# Mutations in an antibody Fv against Aspergillus RBP protein

The target is the RBP protein from Aspergillus: MAAAAAAMTPPPPTEILHLDTATGYRWILSEAERAHIASLLKTETDAITIRGNIMTQERRVCTHCGKHSGLDDLVHNALALGIHSDDFMLDVLQHGPKNTSPPHNLLCSNCGEQHEGTFMWIPALPW

The starting Fv, with each chain numbered sequentially: VH: QVQLVQSGAEVKKPGASVKVSCKASGYTFTFFFINWMRQAPGQGLEWMGWIVTFIGLKTYADKFQGRVTFTLDTSISTAYMELSRLRSDDTAVYYCARNGSYEHWQIIQYWGQGTLVTVSS VL: DVVMTQSPLSLPVTLGQPASISCRSSQSLLDLDGKNLLHWYLQKPGQSPQLLIYLGSNRESGVPDRFSGSGSGTDFTLKISRVEAEDVGVYYCMQNDELPYTFGQGTKLEIK

Predicted structure:
Amino acid sequence: MAAAAAAMTPPPPTEILHLDTATGYRWILSEAERAHIASLLKTETDAITIRGNIMTQERRVCTHCGKHSGLDDLVHNALALGIHSDDFMLDVLQHGPKNTSPPHNLLCSNCGEQHEGTFMWIPALPW
Amino acid sequence: QVQLVQSGAEVKKPGASVKVSCKASGYTFTFFFINWMRQAPGQGLEWMGWIVTFIGLKTYADKFQGRVTFTLDTSISTAYMELSRLRSDDTAVYYCARNGSYEHWQIIQYWGQGTLVTVSS
Amino acid sequence: DVVMTQSPLSLPVTLGQPASISCRSSQSLLDLDGKNLLHWYLQKPGQSPQLLIYLGSNRESGVPDRFSGSGSGTDFTLKISRVEAEDVGVYYCMQNDELPYTFGQGTKLEIK
Repeated sequence: MAAAAAAMTPPPPTEILHLDTATGYRWILSEAERAHIASLLKTETDAITIRGNIMTQERRVCTHCGKHSGLDDLVHNALALGIHSDDFMLDVLQHGPKNTSPPHNLLCSNCGEQHEGTFMWIPALPW
Repeated sequence: QVQLVQSGAEVKKPGASVKVSCKASGYTFTFFFINWMRQAPGQGLEWMGWIVTFIGLKTYADKFQGRVTFTLDTSISTAYMELSRLRSDDTAVYYCARNGSYEHWQIIQYWGQGTLVTVSS
Repeated sequence: DVVMTQSPLSLPVTLGQPASISCRSSQSLLDLDGKNLLHWYLQKPGQSPQLLIYLGSNRESGVPDRFSGSGSGTDFTLKISRVEAEDVGVYYCMQNDELPYTFGQGTKLEIK
């Protein structure tokens, strides 16, 4: 039922960017993603002001639970690994990343299954 | 193993341009930055800028803005730095360098061997 | 731009003696994750720079333990407990906290 329910929701918006050397995918922050991130960071939704972020990989649908991959999965994974402080994450969610992330896997924040692909945050010119 | 191999030494006259190549091997070229630095004879290191290879995002230090251009040919894992309107004080060894992985992310870790560019009349 | 100031600029040392190099930044290099974005490089004669110490105090793989880095914020120190002949070269601190990335002027270590 969770997989069917997620498949019935509209996919979150994504912009396709045809860049000089590759295709980028701007994952535009949905209201559902904003709410989940606010819960994860124990803050208010209006503190999360970024429009979206450029990724090397298009959004995926979790093969186990049907959740659409989002910026909330990225925040969840970073918090679970303990690699970034809450202050760091909030700064990125307000101003965008200053640097690319390393290439990494992405785990579904709902069920823990790994999405196919390799994911990187790319800093955007200007936000 | 990560390796960056640069093009050979160049001699140029003032007003000309030079294009230095940096061929990468041993890693996925599009997942890392290429930084460019230079070092005038007997002087310290100077960061010129970088290029994010995945999207071609170029950042130039203000000093070089308008004279330097970074380009890529991802099909041969090669970065280029072109410096135009050369002056004698552009004589330097030019380096390309890649950032690291994991805890070395954004740290300039792997350097090319350097390319001497001599500008003389 | 963040100004990186090294001291001394010339460091003659007797073999087997300790050496100490200071680096001061014009602003704090401590990031929001609590990491110091300050790194040390050695450029041996005729070679490209090589990373010695990253994030203030971490030795790069293959660097002997006679090298150590310390400090936080604006004041950083590189120490060599007992200088060897292979340590000759120019030492640079470098910050990657803000663009443009900037290097100190360099400290030339020589055996006297």

All structures and binding effects described here are inferred by computation, and none has been measured.

## Trial 1: heavy L57Y

Answer with up, down or flat: how does heavy L57Y affect binding?

Prediction: Up. Heavy Leu57, in CDR-H2, rests against target Leu125, and tyrosine keeps the same partner. The broader ring may cover this hydrophobic side chain more fully, though the contacts alone do not explain the gain. This variant becomes the parent, the design on which further mutations are made and against which they are judged.

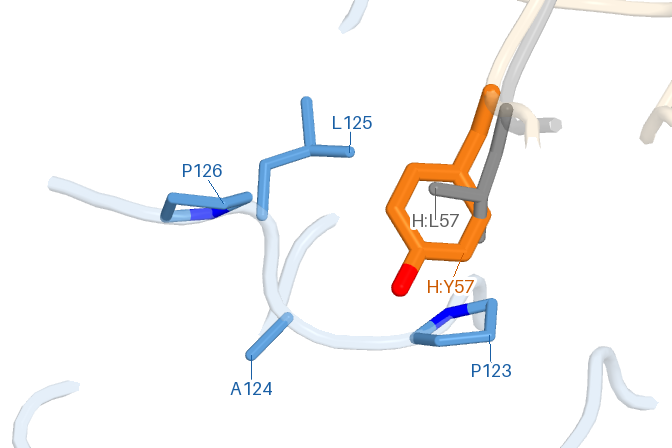
Heavy L57Y is shown near target Pro123 to Pro126, with the old side chain gray, the new one orange and target residues blue. Each close-up shows one of several predicted models, with close polar atoms joined by dashes; a bond that most other predictions lack is treated as absent in the text.

## Trial 2: light D97Y

Say we put light D97Y into the parent. Gain, loss or no real change in binding?

Prediction: No real change. Light Asp97, in CDR-L3, makes a backbone hydrogen bond to target Lys98, whereas tyrosine finds no lasting partner. Packing elsewhere is both gained and lost, so the bond appears dispensable or easily offset. The parent is kept.

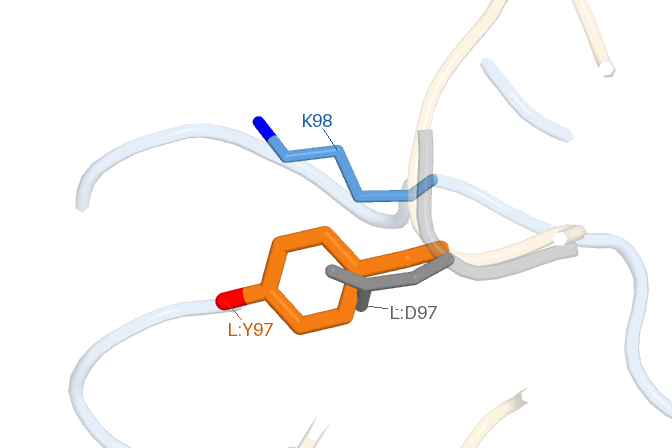
Light D97Y is shown beside target Lys98.

## Trial 3: heavy F31H

Does heavy F31H favour or disfavour binding to the target?

Prediction: It does neither. Heavy Phe31, in CDR-H1, lies against target Pro103, Thr118 and Met120, and the more polar histidine holds none of these contacts. That packing may be worth little, or a new hydrogen bond from heavy Trp105 to the backbone of target Ser101 may compensate. The parent keeps phenylalanine.

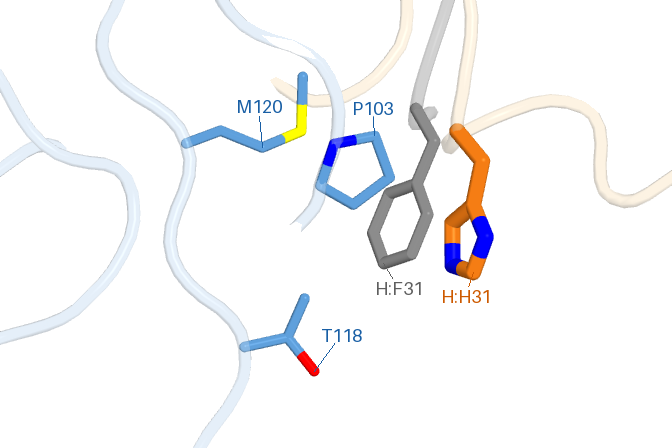
Heavy F31H is shown with target Pro103, Thr118 and Met120.

## Trial 4: heavy I55Y

Does binding go up, go down or stay flat with heavy I55Y?

Prediction: Down. Heavy Ile55, in CDR-H2, nestles among target Leu19, Ile122 and Leu125 and makes a backbone hydrogen bond to target Thr21. With tyrosine, the Fv cannot be placed reliably on the target. A long, rigid ring probably fits this aliphatic cluster less well than a compact, branched side chain. The mutation is dropped.

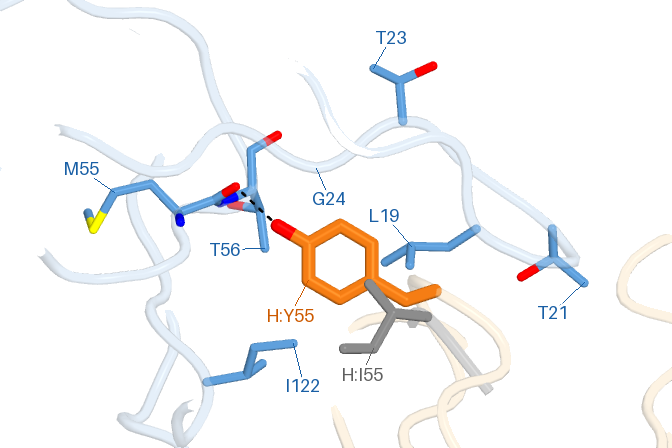
Heavy I55Y is shown among target residues including Leu19, Thr21, Thr56 and Ile122.

## Trial 5: heavy G56L

Suppose the parent carries heavy G56L. Gain, loss or no real change?

Prediction: No real change. Heavy Gly56 only grazes target Asp20 and Thr21, while leucine reaches Asp20, a charged residue with little to offer a hydrocarbon side chain. New polar contacts elsewhere include a salt bridge from light Asp97 to target Lys98, but heavy Thr53 loses its backbone hydrogen bond to target Thr21. The changes seem to cancel, and the parent stays.

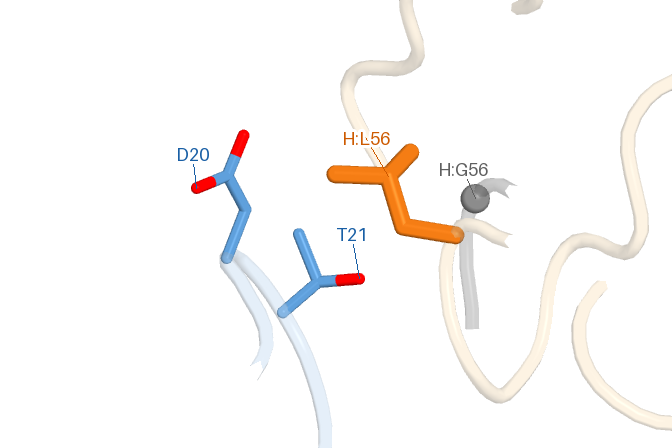
Heavy G56L is shown beside target Asp20 and Thr21.

## Trial 6: heavy Y57K/light D97I

Comment on whether heavy Y57K/light D97I favours or disfavours binding.

Prediction: It strongly disfavours binding. In the parent, heavy Tyr57 covers target Leu125 and light Asp97 hydrogen-bonds to target Lys98. The variant yields no trustworthy complex. Since light position 97 tolerates tyrosine, a charged lysine beside the target's leucine is the likelier cause, but neither mutation is tested alone. Both are discarded.

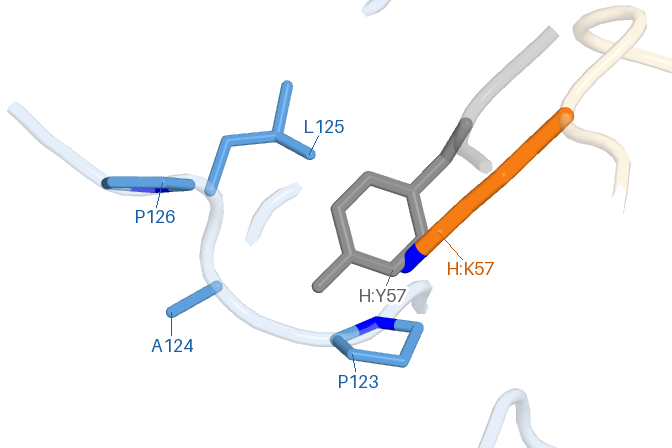
Heavy Y57K is shown near target Pro123 to Pro126.

## Trial 7: heavy I55F/Q106W

Up, down or flat: what does heavy I55F/Q106W do to binding?

Prediction: Sharply down. Heavy Ile55 sits in the target's aliphatic cluster, while heavy Gln106, in CDR-H3, touches and hydrogen-bonds to target Asn99. With both made aromatic, the binding arrangement becomes uncertain. Crowding at position 55 would agree with trial 4, although exchanging a slim amide for a bulky indole could also be costly. The parent is unchanged.

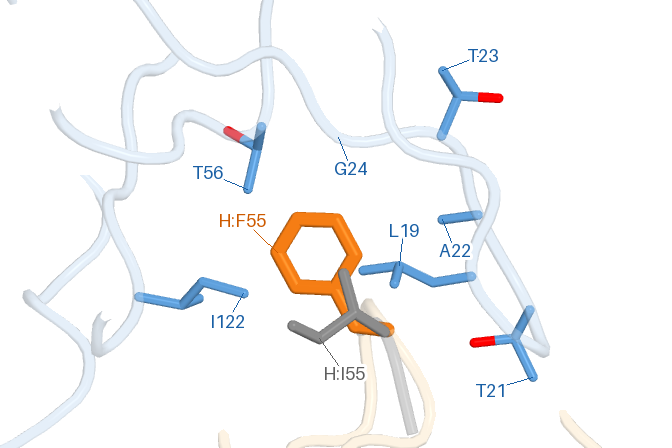
Heavy I55F is shown among target residues including Leu19, Ala22, Thr56 and Ile122.

## Trial 8: heavy F31L/light L32R

Say we introduce heavy F31L/light L32R. Gain, loss or no real change?

Prediction: A large loss. Heavy Phe31 meets target Pro103, Thr118 and Met120. Light Leu32, in CDR-L1, leans on Phe88 and Asp91 of a target helix and makes a backbone hydrogen bond to target Ser85. Arginine could in principle pair with that aspartate, yet no dependable pose emerges. The tolerance for histidine at heavy position 31 casts suspicion on light L32R without isolating it. Neither mutation is kept.

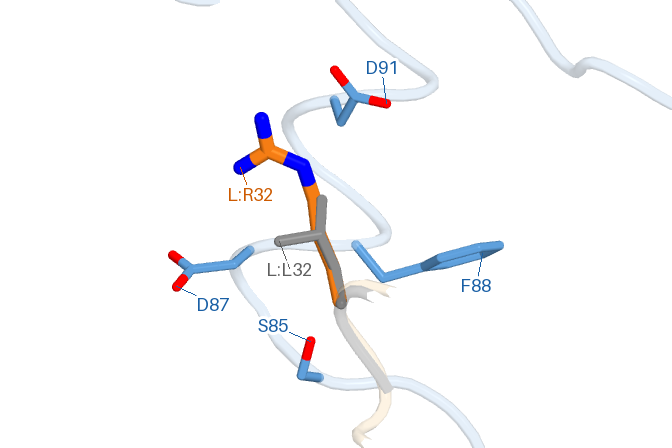
Light L32R is shown with target Ser85, Asp87, Phe88 and Asp91.

## Trial 9: light Y101H

Is light Y101H favourable or unfavourable for binding?

Prediction: Neither. Light Tyr101, in CDR-L3, only brushes target Asn99, and the shorter histidine makes no persistent contact. There is apparently little to lose here, and reduced heavy-chain packing on target Thr118 and Met120 brings no clear penalty. The parent stands.

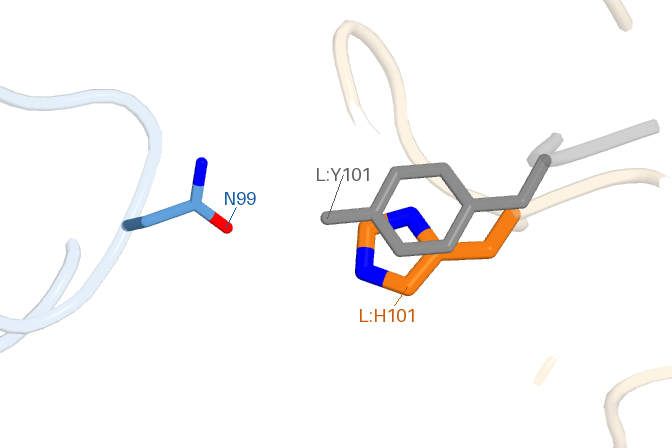
Light Y101H is shown beside target Asn99.

## Trial 10: heavy I55W

Answer with up, down or flat: how does heavy I55W affect binding?

Prediction: Down. Tryptophan replaces the isoleucine lodged among target Leu19, Ile122 and Leu125, and the complex can no longer be modelled with confidence. All three variants with a ring here fare worse, which suggests that shape matters more than added hydrophobic surface. Heavy Ile55 remains.

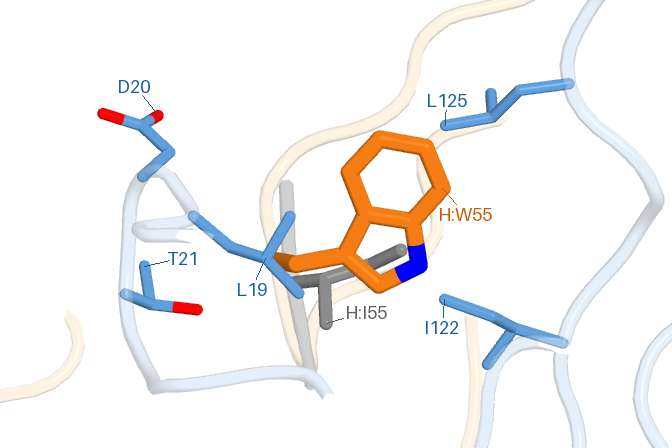
Heavy I55W is shown with target Leu19, Asp20, Thr21, Ile122 and Leu125.

## Trial 11: heavy G56N/W105Q

Suppose we build heavy G56N/W105Q. Gain, loss or no real change?

Prediction: A large loss. Heavy Trp105, in CDR-H3, spreads across the target loop from Thr100 to Pro103, reaches target Met120 and hydrogen-bonds to target Thr100. Heavy Gly56 makes scant contact. The variant has no reliable pose. Glutamine can donate hydrogen bonds but lacks the indole's broad face, a plausible cause given that position 56 tolerates leucine. The asparagine may still contribute, and both mutations are dropped.

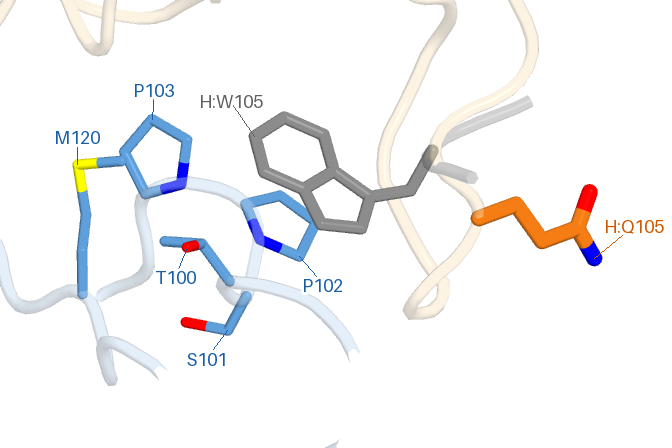
Heavy W105Q is shown with target Thr100 to Pro103 and Met120.

## Trial 12: heavy F54M/K58P

Comment on whether heavy F54M/K58P favours or disfavours binding.

Prediction: It favours binding. Heavy Phe54 contacts target Ala22 and Thr56 and makes a backbone hydrogen bond to Thr21, whereas methionine lies against target Thr56 and Met120. Heavy Pro58 gives up the lysine's salt bridge to target Asp20 and has no steady partner.

The pose shifts, bringing heavy Val52 onto target Ile122, heavy Ile55 onto target Thr56 and heavy Tyr57 onto target Leu19. A flexible methionine and a backbone-restricting proline may let CDR-H2 settle more snugly, though their effects cannot be separated. This variant becomes the parent.

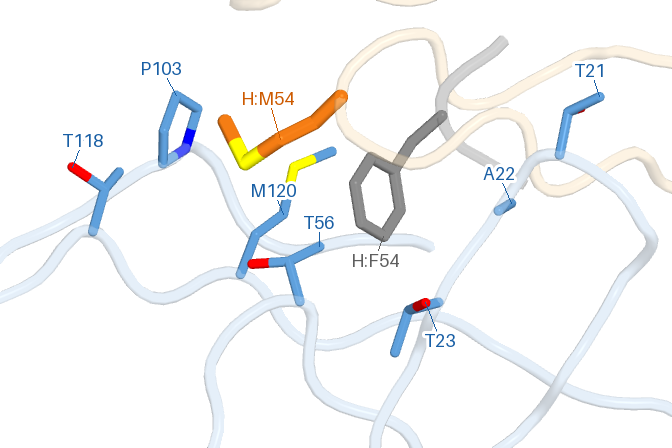
Heavy F54M is shown among target residues including Thr21, Ala22, Thr56 and Met120.

## Trial 13: light D33Y

Does binding go up, go down or stay flat with light D33Y?

Prediction: Far down. Light Asp33, in CDR-L1, hydrogen-bonds to target His84 and Ser85, including the serine's backbone, and presses against target His84 and Phe88. The tyrosine variant cannot be positioned with confidence. A compact carboxylate accepts several hydrogen bonds at close range, which a long phenol probably cannot reproduce. The parent keeps aspartate.

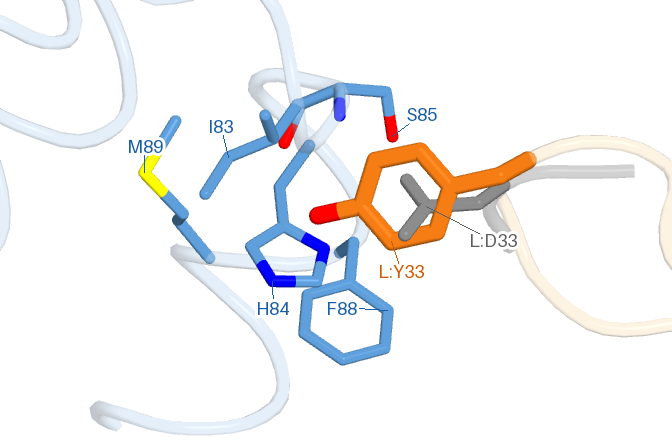
Light D33Y is laid onto the parent's pose, with target Ile83, His84, Ser85, Phe88 and Met89.

## Trial 14: heavy F33V

Say we put heavy F33V into the parent. Gain, loss or no real change?

Prediction: A large gain. Heavy Phe33, in CDR-H1, just skims target Thr100, and valine only lightly touches target Thr100 and Met120, so direct contacts explain little. Elsewhere, heavy Trp50 now meets target Thr100 and heavy Met54 meets target Thr118, while heavy Gln106 loses its hydrogen bond to target Asn99. The smaller side chain may give other residues room to pack. This variant is the new parent.

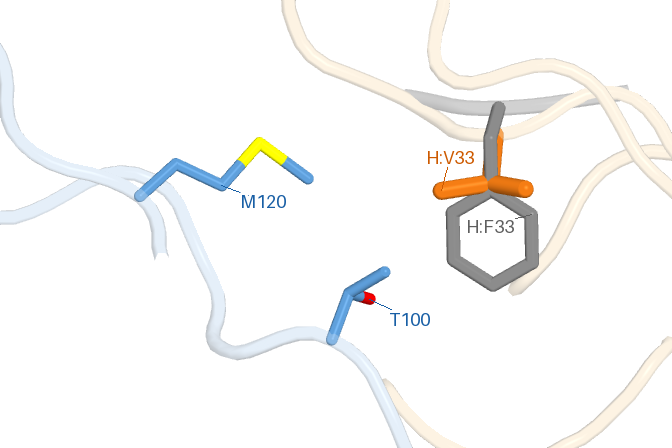
Heavy F33V is shown with target Thr100 and Met120.

## Trial 15: heavy W105Y

Does heavy W105Y favour or disfavour binding?

Prediction: It strongly disfavours binding. In this parent, heavy Trp105 hydrogen-bonds to target Thr100 and Ser101 and covers target Ser101, Pro102, Pro103 and Met120. Tyrosine sustains none of this, and heavy Gln106 slips from target Asn99 to Ser101. An aromatic ring alone seems insufficient: the site probably needs the indole's size and hydrogen-bond geometry together. Tryptophan is retained.

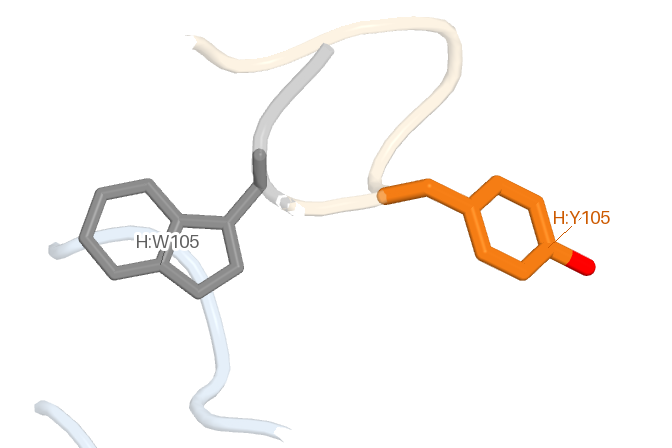
Heavy W105Y is shown with the parent laid onto the variant's pose, where no target residue is near enough to draw.

## Trial 16: light L32V

Up, down or flat: what does light L32V do to binding?

Prediction: Down. Valine touches target Asp87, Phe88 and Asp91 as leucine does, but the backbone hydrogen bond to target Ser85 disappears. Heavy-chain contacts also rearrange, with Ile55 leaving target Ala22 and Ile122. The shorter, β-branched side chain may reach the helix only by displacing its own backbone. The parent keeps leucine.

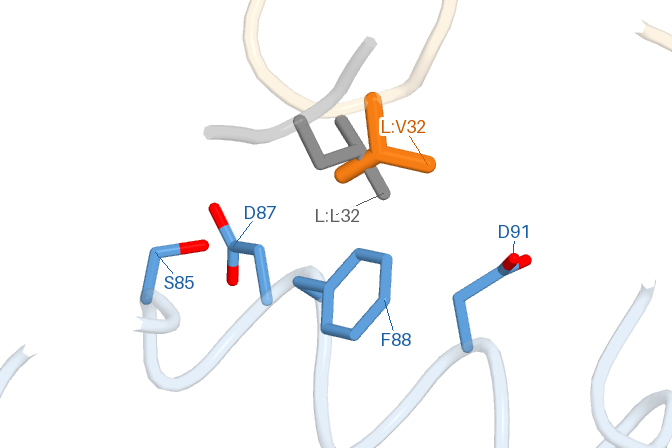
Light L32V is shown with target Ser85, Asp87, Phe88 and Asp91.

## Trial 17: heavy F31D/Q106D

Suppose the parent carries heavy F31D/Q106D. Gain, loss or no real change?

Prediction: No real change. Heavy Asp31 keeps only a trace of phenylalanine's contact with target Pro103, and heavy Asp106 sits against target Asn99 as glutamine does. Heavy Ile55 loses the same contacts as in trial 16, so those losses alone probably do not explain that decline. Both mutated positions appear to accept a small acidic residue, but the parent stays.

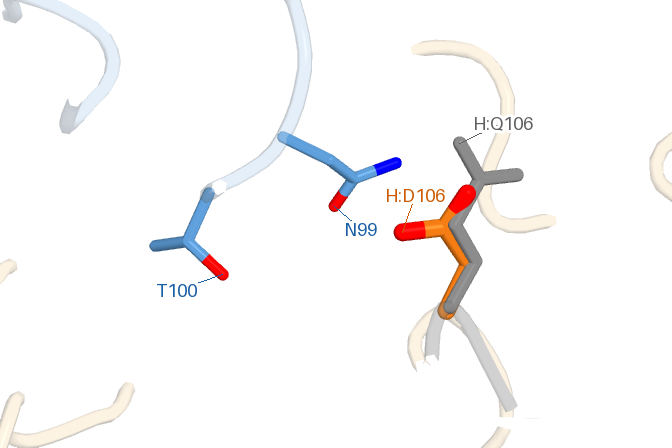
Heavy Q106D is shown beside target Asn99 and Thr100.

## Heavy F33V/F54M/L57Y/K58P

The best design comes from trial 14 and also carries the mutations of trials 1 and 12. It has a confidently modelled interface and is predicted to bind far better than the starting Fv.

Its sequence: VH: QVQLVQSGAEVKKPGASVKVSCKASGYTFTFFVINWMRQAPGQGLEWMGWIVTMIGYPTYADKFQGRVTFTLDTSISTAYMELSRLRSDDTAVYYCARNGSYEHWQIIQYWGQGTLVTVSS VL: DVVMTQSPLSLPVTLGQPASISCRSSQSLLDLDGKNLLHWYLQKPGQSPQLLIYLGSNRESGVPDRFSGSGSGTDFTLKISRVEAEDVGVYYCMQNDELPYTFGQGTKLEIK

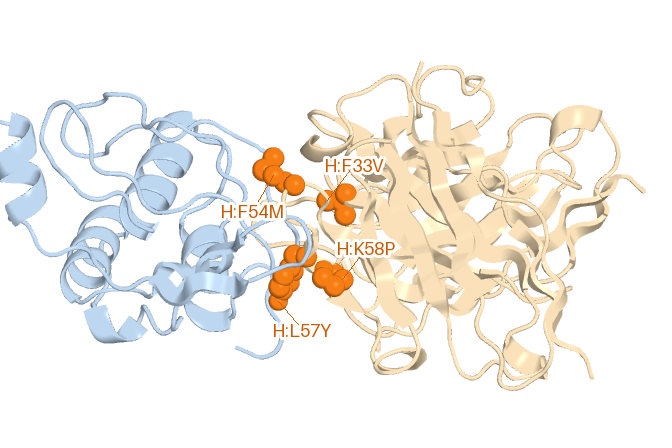
The whole complex shows the target in pale blue, the binder in pale orange and the side chains of heavy F33V/F54M/L57Y/K58P as orange spheres.

## What the predictions favour against this target

The predictions favour tryptophan at heavy 105, lying across the target's Thr100 to Pro103 loop, and aspartate at light 33, hydrogen-bonding to target His84 and Ser85. Tyrosine at either position brings a large predicted loss. At light 32, leucine suits the target helix around Phe88 better than valine does.

In heavy CDR-H2, they favour closely fitted, largely hydrophobic side chains: compact Ile55 and aromatic Tyr57 against target Leu19 and Ile122, and flexible Met54, tested only together with Pro58, against target Thr56, Pro103 and Thr118. At heavy 33, the small valine is much preferred to phenylalanine. Heavy 31, 56 and 106 and light 97 and 101 each tolerate some change without benefit.

The predictions argue against aromatic rings at heavy 55, bulk at heavy 33 or light 33, and smaller side chains at heavy 105. Positive charge at heavy 57 or light 32 also looks unfavourable, although that evidence comes only from paired mutations.